Student: How does a minibinder hold a site that mixes greasy side chains, exposed backbone and positive charges? The target is a DUF952 domain-containing protein from Actinomycetota.

Target sequence: MTRLLHITERALWDAAREAGTYEMSTRGKTLGDVGFIHCSLPEQLPGVAAFLYGGYDGPDELVVLDIDSARVTAPVRFEAARPGAEEFPHIYGPLPVDAVVEVSPWGAS

Starting binder: QKKKLYSKSERLRMDFLERFLKDLGPYDEEAKELYKEFKKARRKNDDEGIIKIIEKLMELMKGDPEVEEDEWDFLEDFLDSLKRKLKQ

Predicted structure:
């Protein structure tokens, strides 16, 4: 029942809905580039959004993908970039769009 | 001197940069010094000082394989946003 969140551009999500799988990771990078889809727990999302998108000025809308981890087909690991650093959930493979149970706009408010 | 308000996003980016510098300190004496300088500059809302610190940090880390691509991208993006803010 773990809910994983992923922030992305609406156009990338729309393309994934047509393709059946979502294969992006951090801003401007693919699953192939990074090796995993970088996700957040709900309490981690504001920091991740500021880190990746704090200077983002468009033109697209940012959205949050709410992922049901039970529907994820690839391995999920909680990992840190360095020993002692904050751990984040990483999905090691394509994300079936059926695993995304809600899509919400991300806004600075 | 006018006191600038940092947005929520800017504060979170400042928090990340502070943590990033702190975590590098055990591995690099220049990073340790930049951490001290950053805390001082942040306390004073000294955006020009913070820009210089980011520039020094990016030069220090140039070509370092331990720096994640997303961390490099963050530094560039934050630097650019601070520079644009000062031009307003």
């Amino acid at each position: 029942m773990t809910r994983l969140l992923h922030i992305t551009e609406r156009a990338l999500w729309d393309a994934a809905r047509e393709a059946g799988t979502y294969e992006m990771s951090t801003r401007g990078k693919t699953l192939g580039d990074v090796g995993f889809i970088h996700c957040s727990l709900p309490e981690q999302l504001p920091g991740v959004a500021a880190f990746l998108y704090g200077g983002y000025d468009g033109p697209d809308e940012l959205v949050v993908l709410d992922i049901d981890s039970a529907r994820v087909t690839a391995p999920v690991r909680f990992e840190a970039a360095r020993p002692g650093a904050e751990e984040f959930p990483h999905i090691y493979g394509p994300l079936p769009v059926d695993a995304v149970v809600e899509v919400s706009p991300w806004g600075a408010s | 001197q006018k006191k600038k308000l940092y947005s929520k996003s800017e504060r979170l980016r400042m928090d990340f940069l502070e943590r990033f510098l702190k975590d590098l300190g055990p591995y690099d004496e220049e990073a340790k010094e930049l951490y001290k300088e950053f805390k001082k500059a942040r306390r004073k809302n000294d955006d020009e000082g913070i820009i210089k610190i980011i520039e020094k940090l990016m030069e220090l880390m140039k070509g370092d394989p331990e720096v994640e691509e997303d961390e490099w991208d963050f530094l560039e993006d934050f630097l650019d946003s601070l520079k644009r803010k000062l031009k307003q």

Tutor: Each feature calls for different chemistry. The target's P46, A50 and F51 offer a nonpolar helical surface, while its loops present R27, K29, R82 and the backbone of G55. The binder faces them mainly with its first and fourth helices. All structures and changes in binding here are predicted, not measured. Each trial mutates the best binder so far, called the reference.

Student: Would you expect D73N to help this binder engage the target?

Tutor: No, it is predicted to hinder engagement. D73, in the fourth helix, forms a salt bridge with target K29. Asparagine is similar in size but neutral, and makes no lasting contact. Binder E69 picks up a bridge to K29, but binder R13 loses its backbone hydrogen bonds to the target. The charge at 73 seems to help position the wider interface.

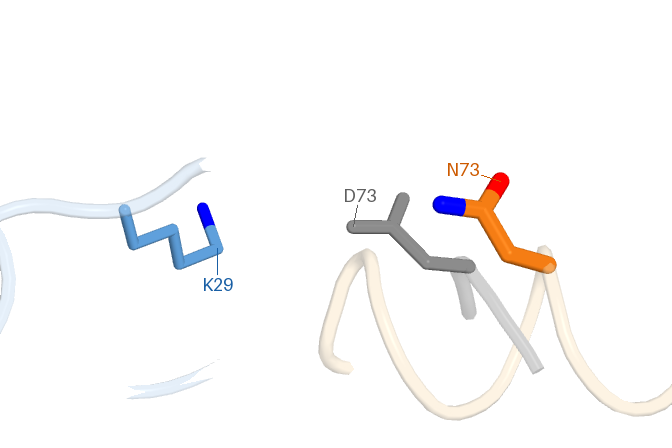
D73N beside target K29, with the old side chain gray, the new one orange and target residues blue. The close-ups each come from a single predicted structure, whose polar contacts are dashed; the text follows the consensus of the predictions, so the two can differ.

Student: Does the binder attach better after R13M?

Tutor: No, it is predicted to attach far less well. R13, in the first helix, hydrogen-bonds to the backbone of target A50 and F51 and rests against A50 and G54. With methionine, no reliable bound arrangement emerges. Its side chain is long but cannot donate hydrogen bonds, which probably explains the loss.

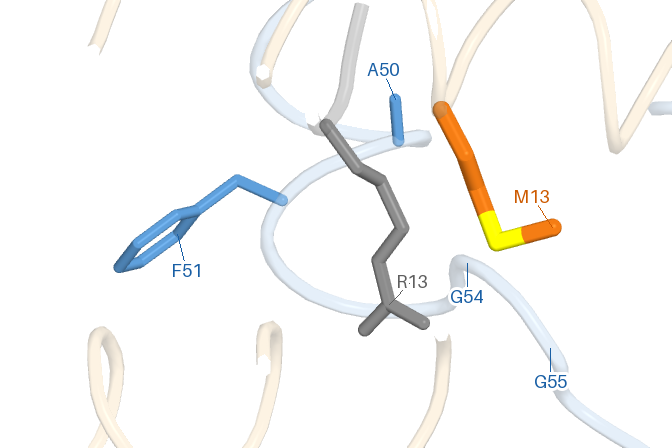
R13M with target A50, F51, G54 and G55.

Student: True or false: E69G would boost affinity for the target.

Tutor: False; predicted affinity drops sharply. E69, in the fourth helix, lies against target K29, and the glycine variant has no convincing placement. Glycine removes that side chain and its charge, and also tends to loosen helices. Either effect could be responsible.

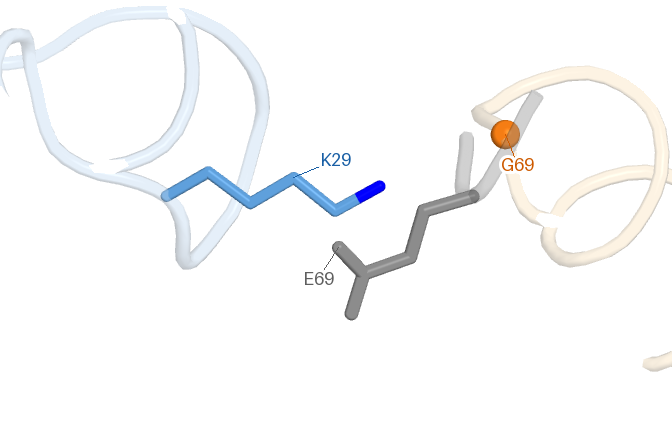
E69G with target K29.

Student: Should D73Y and F74M together improve engagement?

Tutor: No, they are expected to hinder it severely. These fourth-helix neighbors normally pair D73 with target K29 and set F74 against target F51. The mutations remove a negative charge and trade a flat ring for a flexible chain. The complex becomes uncertain, and neither mutation can be blamed alone.

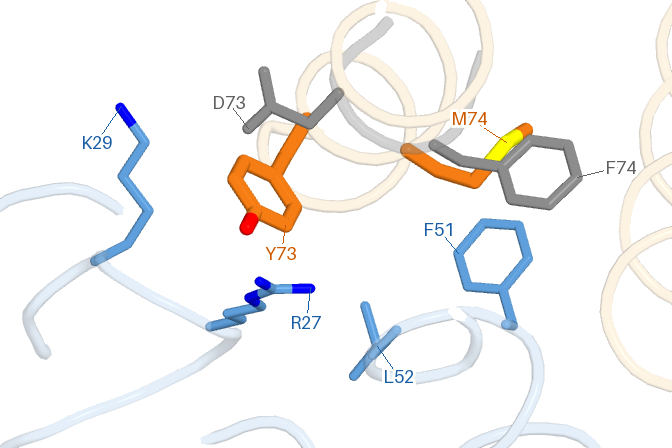
D73Y and F74M with target R27, K29, F51 and L52.

Student: Is attachment better with F20E and D77E?

Tutor: No, it is predicted to be much poorer, with no dependable docking. F20, in the first helix, only grazes target R82. D77, in the fourth, bridges to target R27 and hydrogen-bonds to the backbone of G55. A longer acid might overshoot those partners, or a charge at 20 might upset the binder's own packing.

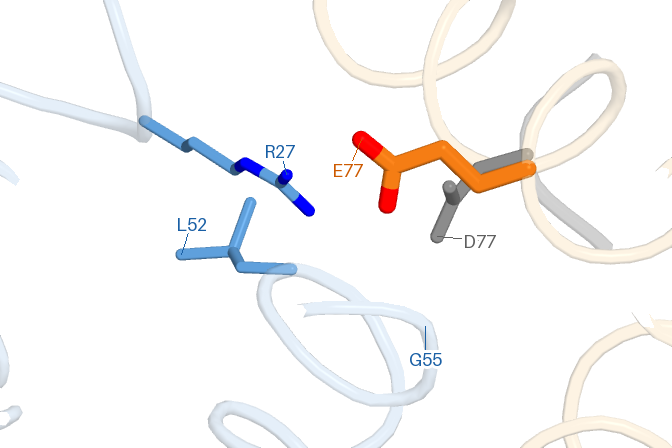
D77E, overlaid on the earlier design's pose, with target R27, L52 and G55.

Student: True or false: D23E would raise affinity.

Tutor: True, predicted affinity goes up. D23, in the first helix, has no regular partner on the target. Glutamate carries the same charge one carbon farther out and forms a salt bridge with target R82, while binder F20 settles against that arginine too. Extra reach is the likely benefit. This design becomes the reference.

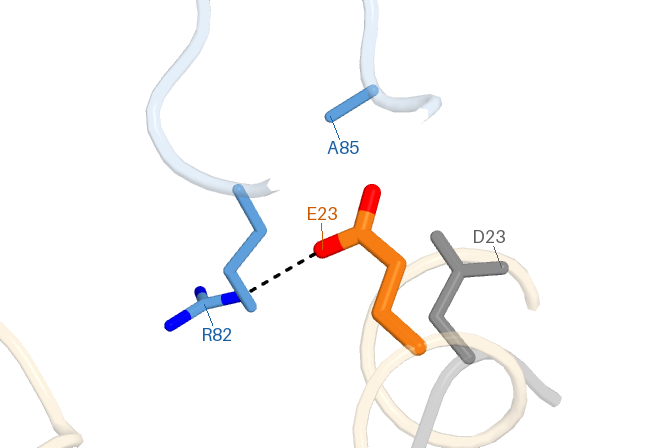
D23E with target R82 and A85.

Student: Would you expect F20Y with E71A to help?

Tutor: No, engagement should suffer greatly, as the prediction finds no clear way to bind. F20 now leans on target R82, and E71, in the fourth helix, forms a salt bridge with it. Tyrosine adds a hydroxyl to the ring, and alanine deletes the acid. Both alter the surroundings of R82, so their effects cannot be separated here.

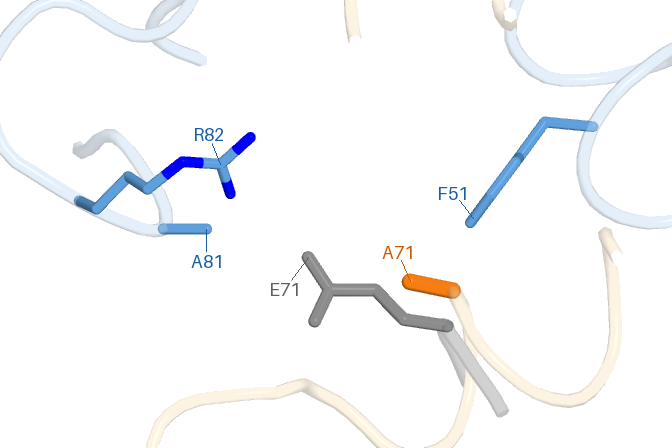
E71A with target F51, A81 and R82.

Student: Does the binder hold on better after L12D and D77Y?

Tutor: No, its predicted hold is far weaker, and its position is unresolved. L12, in the first helix, covers target P46 and A50, a nonpolar patch where burying aspartate would be costly. Tyrosine at 77 puts a bulky ring where a small acid hydrogen-bonds to the backbone of target G55. Either could do the damage.

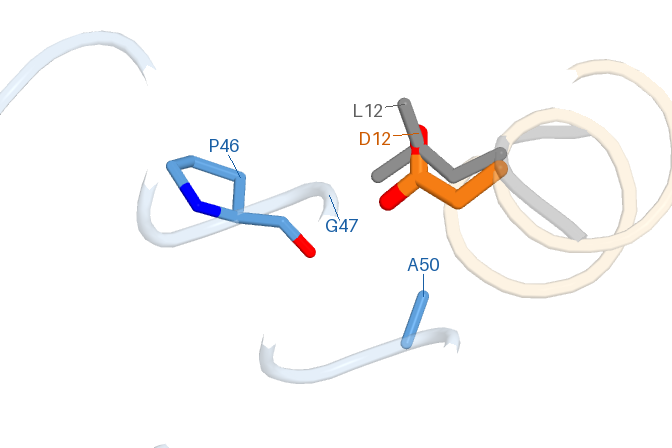
L12D, overlaid on the earlier design's pose, with target P46, G47 and A50.

Student: True or false: F16V would strengthen binding.

Tutor: False; computed affinity goes down. F16, in the first helix, presses against target F51. The smaller valine still touches F51 and also meets G47, but the interface shifts. Binder F20 and E23 lose their contacts with target R82, and binder R13 loses its hydrogen bond to A50. New links from binder R19, E23 and Y27 to target E86 and P83 apparently do not compensate.

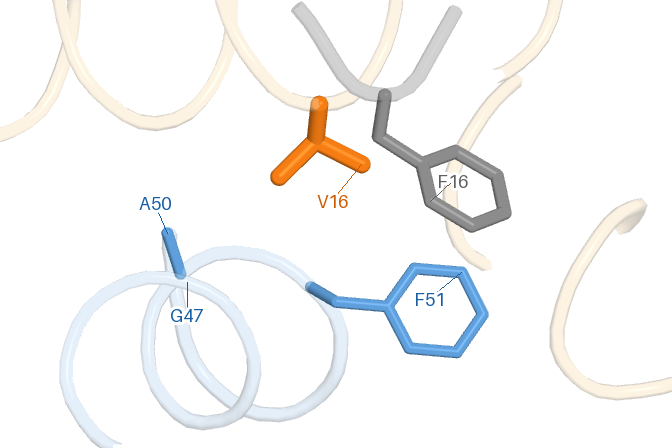
F16V with target G47, A50 and F51.

Student: Would E71Q help the binder engage?

Tutor: No, it is predicted to hinder engagement badly. Glutamine keeps roughly the shape of E71 and can still hydrogen-bond, but cannot form its salt bridge with target R82. No trustworthy complex remains. This single mutation suggests that the charge itself matters, which also fits the earlier trial containing E71A.

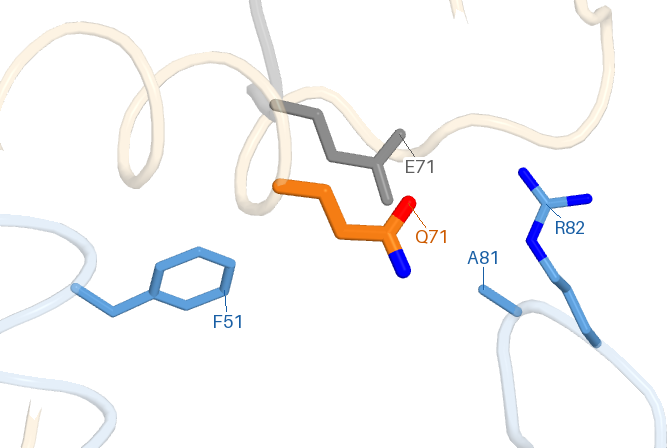
E71Q with target F51, A81 and R82.

Student: Does R13Y make the binder attach better?

Tutor: No, predicted attachment is far worse, with no settled orientation. In this reference, R13 hydrogen-bonds to the backbone of target A50 and lies along A50 and G54. Tyrosine can donate a hydrogen bond, but from a rigid, uncharged ring. Taken with R13M, this suggests a need for arginine's flexible reach and charged donor group.

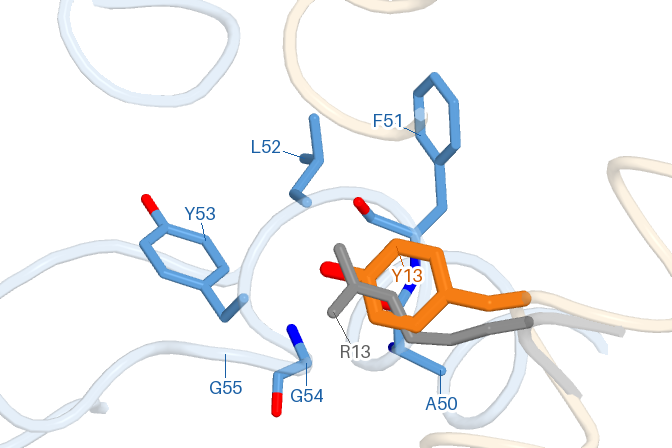
R13Y, overlaid on the earlier design's pose, with target A50, F51, L52, Y53, G54 and G55.

Student: True or false: D70I would increase affinity.

Tutor: False; predicted affinity falls. D70, in the fourth helix, hydrogen-bonds to target T26, forms a salt bridge with K29 and touches F51. Isoleucine fits against target T26, H38 and F51 but gives up both polar interactions. Although binder E69 gains a bridge to K29, nonpolar contact seems an incomplete substitute for the aspartate.

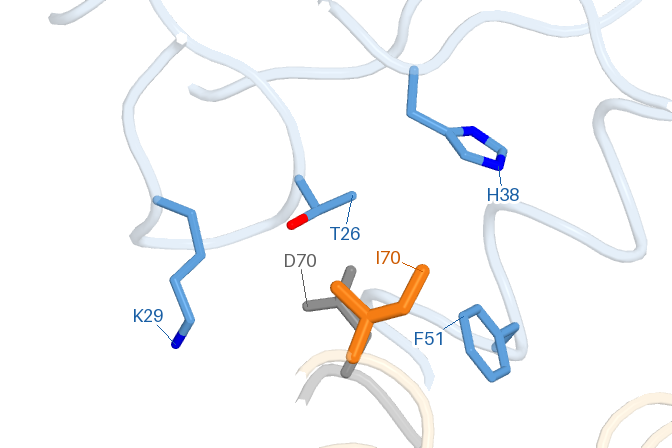
D70I with target T26, K29, H38 and F51.

Student: Would you expect L12D with D77F to aid engagement?

Tutor: No, it should hinder it greatly, and the model cannot place the binder with confidence. Aspartate again replaces the leucine facing target P46 and A50, and phenylalanine's side chain cannot hydrogen-bond to the backbone of target G55. Since both L12D trials also mutate 77, neither tells us the cost of L12D alone.

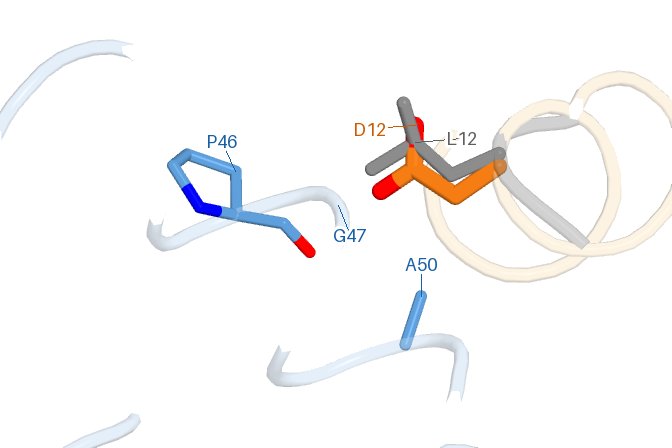
L12D, overlaid on the earlier design's pose, with target P46, G47 and A50.

Student: Does the binder attach better with M14L and E66M?

Tutor: Yes, it is predicted to attach better. Position 14, in the first helix, makes no sustained target contact with either side chain. Position 66, in a loop, just brushes target R82 before and after. The contacts do not explain the gain, and neither mutation is tested alone. Both carry forward into the reference.

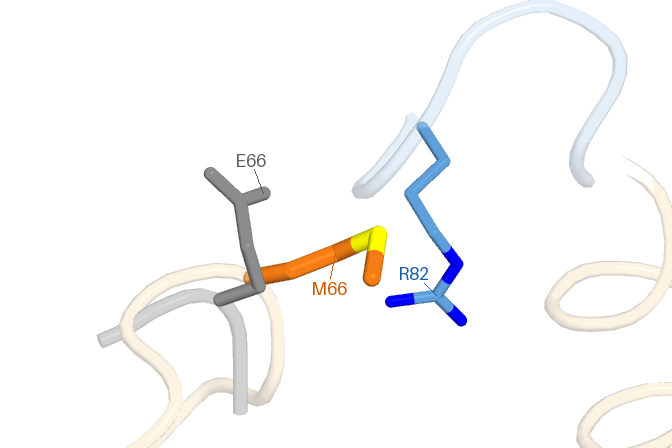
E66M with target R82.

Student: True or false: R13M would boost affinity in this reference.

Tutor: False; predicted affinity plunges again, leaving no credible binding arrangement. R13 here hydrogen-bonds to the backbone of target A50 and F51, which methionine's side chain cannot do. The gains elsewhere apparently do not make those bonds dispensable.

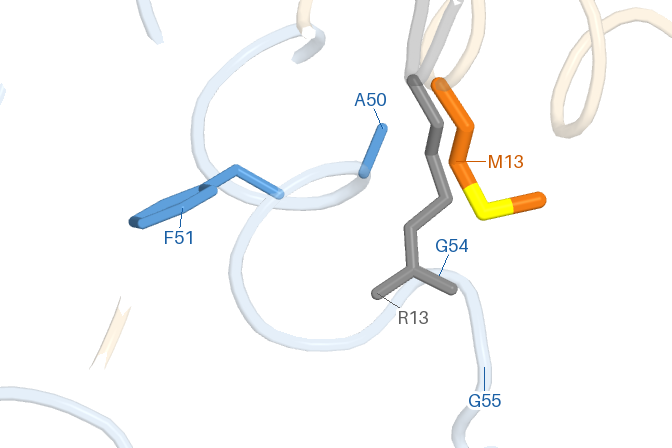
R13M with target A50, F51, G54 and G55.

Student: Should E23M improve engagement?

Tutor: Yes, it is predicted to help. E23 bridges to target R82 and touches A85, whereas methionine simply lies against R82. Binder F20 loses its contact with that arginine, but binder D77 nestles against target G55 and binder R84 hydrogen-bonds to its backbone. Both glutamate and methionine outreach the original aspartate, so length may matter more than charge here. M23 joins the reference.

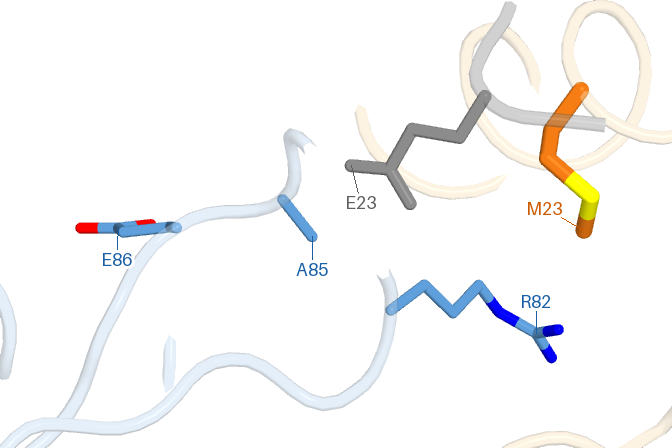
E23M with target R82, A85 and E86.

Student: Is attachment better after R13M and L60A?

Tutor: No, it is computed to be far poorer, with the binder's placement in doubt. L60, in the third helix, has no persistent target contact, while R13 still bonds to the backbone of target A50 and F51. R13M alone is severely damaging in earlier references, so it could account for this result. The effect of L60A stays unknown.

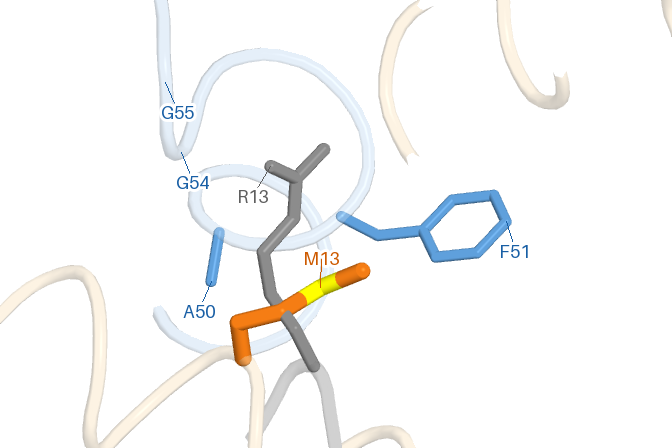
R13M with target A50, F51, G54 and G55.

Student: True or false: F16V would raise the affinity of the current reference.

Tutor: False; predicted affinity falls steeply. F16 still meets target F51, and this time the valine variant yields no reliable complex. Both F16V trials suggest that valine is too small to replace the ring, though the size of the penalty depends on the surrounding sequence.

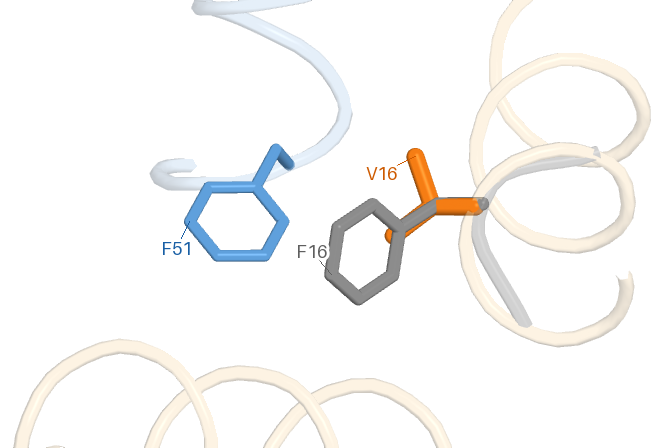
F16V, overlaid on the earlier design's pose, with target F51.

Student: Which design comes out best overall?

Tutor: The one carrying M14L, D23M and E66M relative to the start. It is predicted to bind far better than the starting design, and its modelled interface is confident.

Final binder: QKKKLYSKSERLRLDFLERFLKMLGPYDEEAKELYKEFKKARRKNDDEGIIKIIEKLMELMKGDPMVEEDEWDFLEDFLDSLKRKLKQ

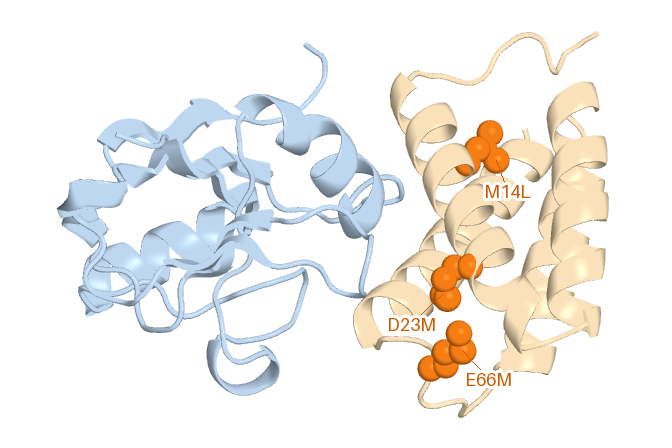
The final complex, with the target pale blue, the binder pale orange and side chains that differ from the start as orange spheres.

Student: So what does this target want from a binder?

Tutor: The predictions favor nonpolar cover for the target's helix, ringed by well-placed polar groups. Binder L12 covers target P46 and A50, and binder F16 and F74 meet F51, although only F16 is tested alone. Arginine at 13 supplies hydrogen bonds to the backbone of target A50 and F51.

Along the binder's fourth helix, they favor acids: E69, D70 and D73 around target K29, E71 against R82, and, on less direct evidence, D77 by R27 and G55. At 23, a long side chain reaching target R82 is preferred, with methionine ahead of glutamate. L14 and M66 are favored as a pair, for reasons the contacts leave open.

They argue against replacing R13, shrinking F16, putting glycine at 69, or removing the charge at 70, 71 or 73. Aspartate at 12 and larger residues at 77 also look risky, though they appear only in combined mutations.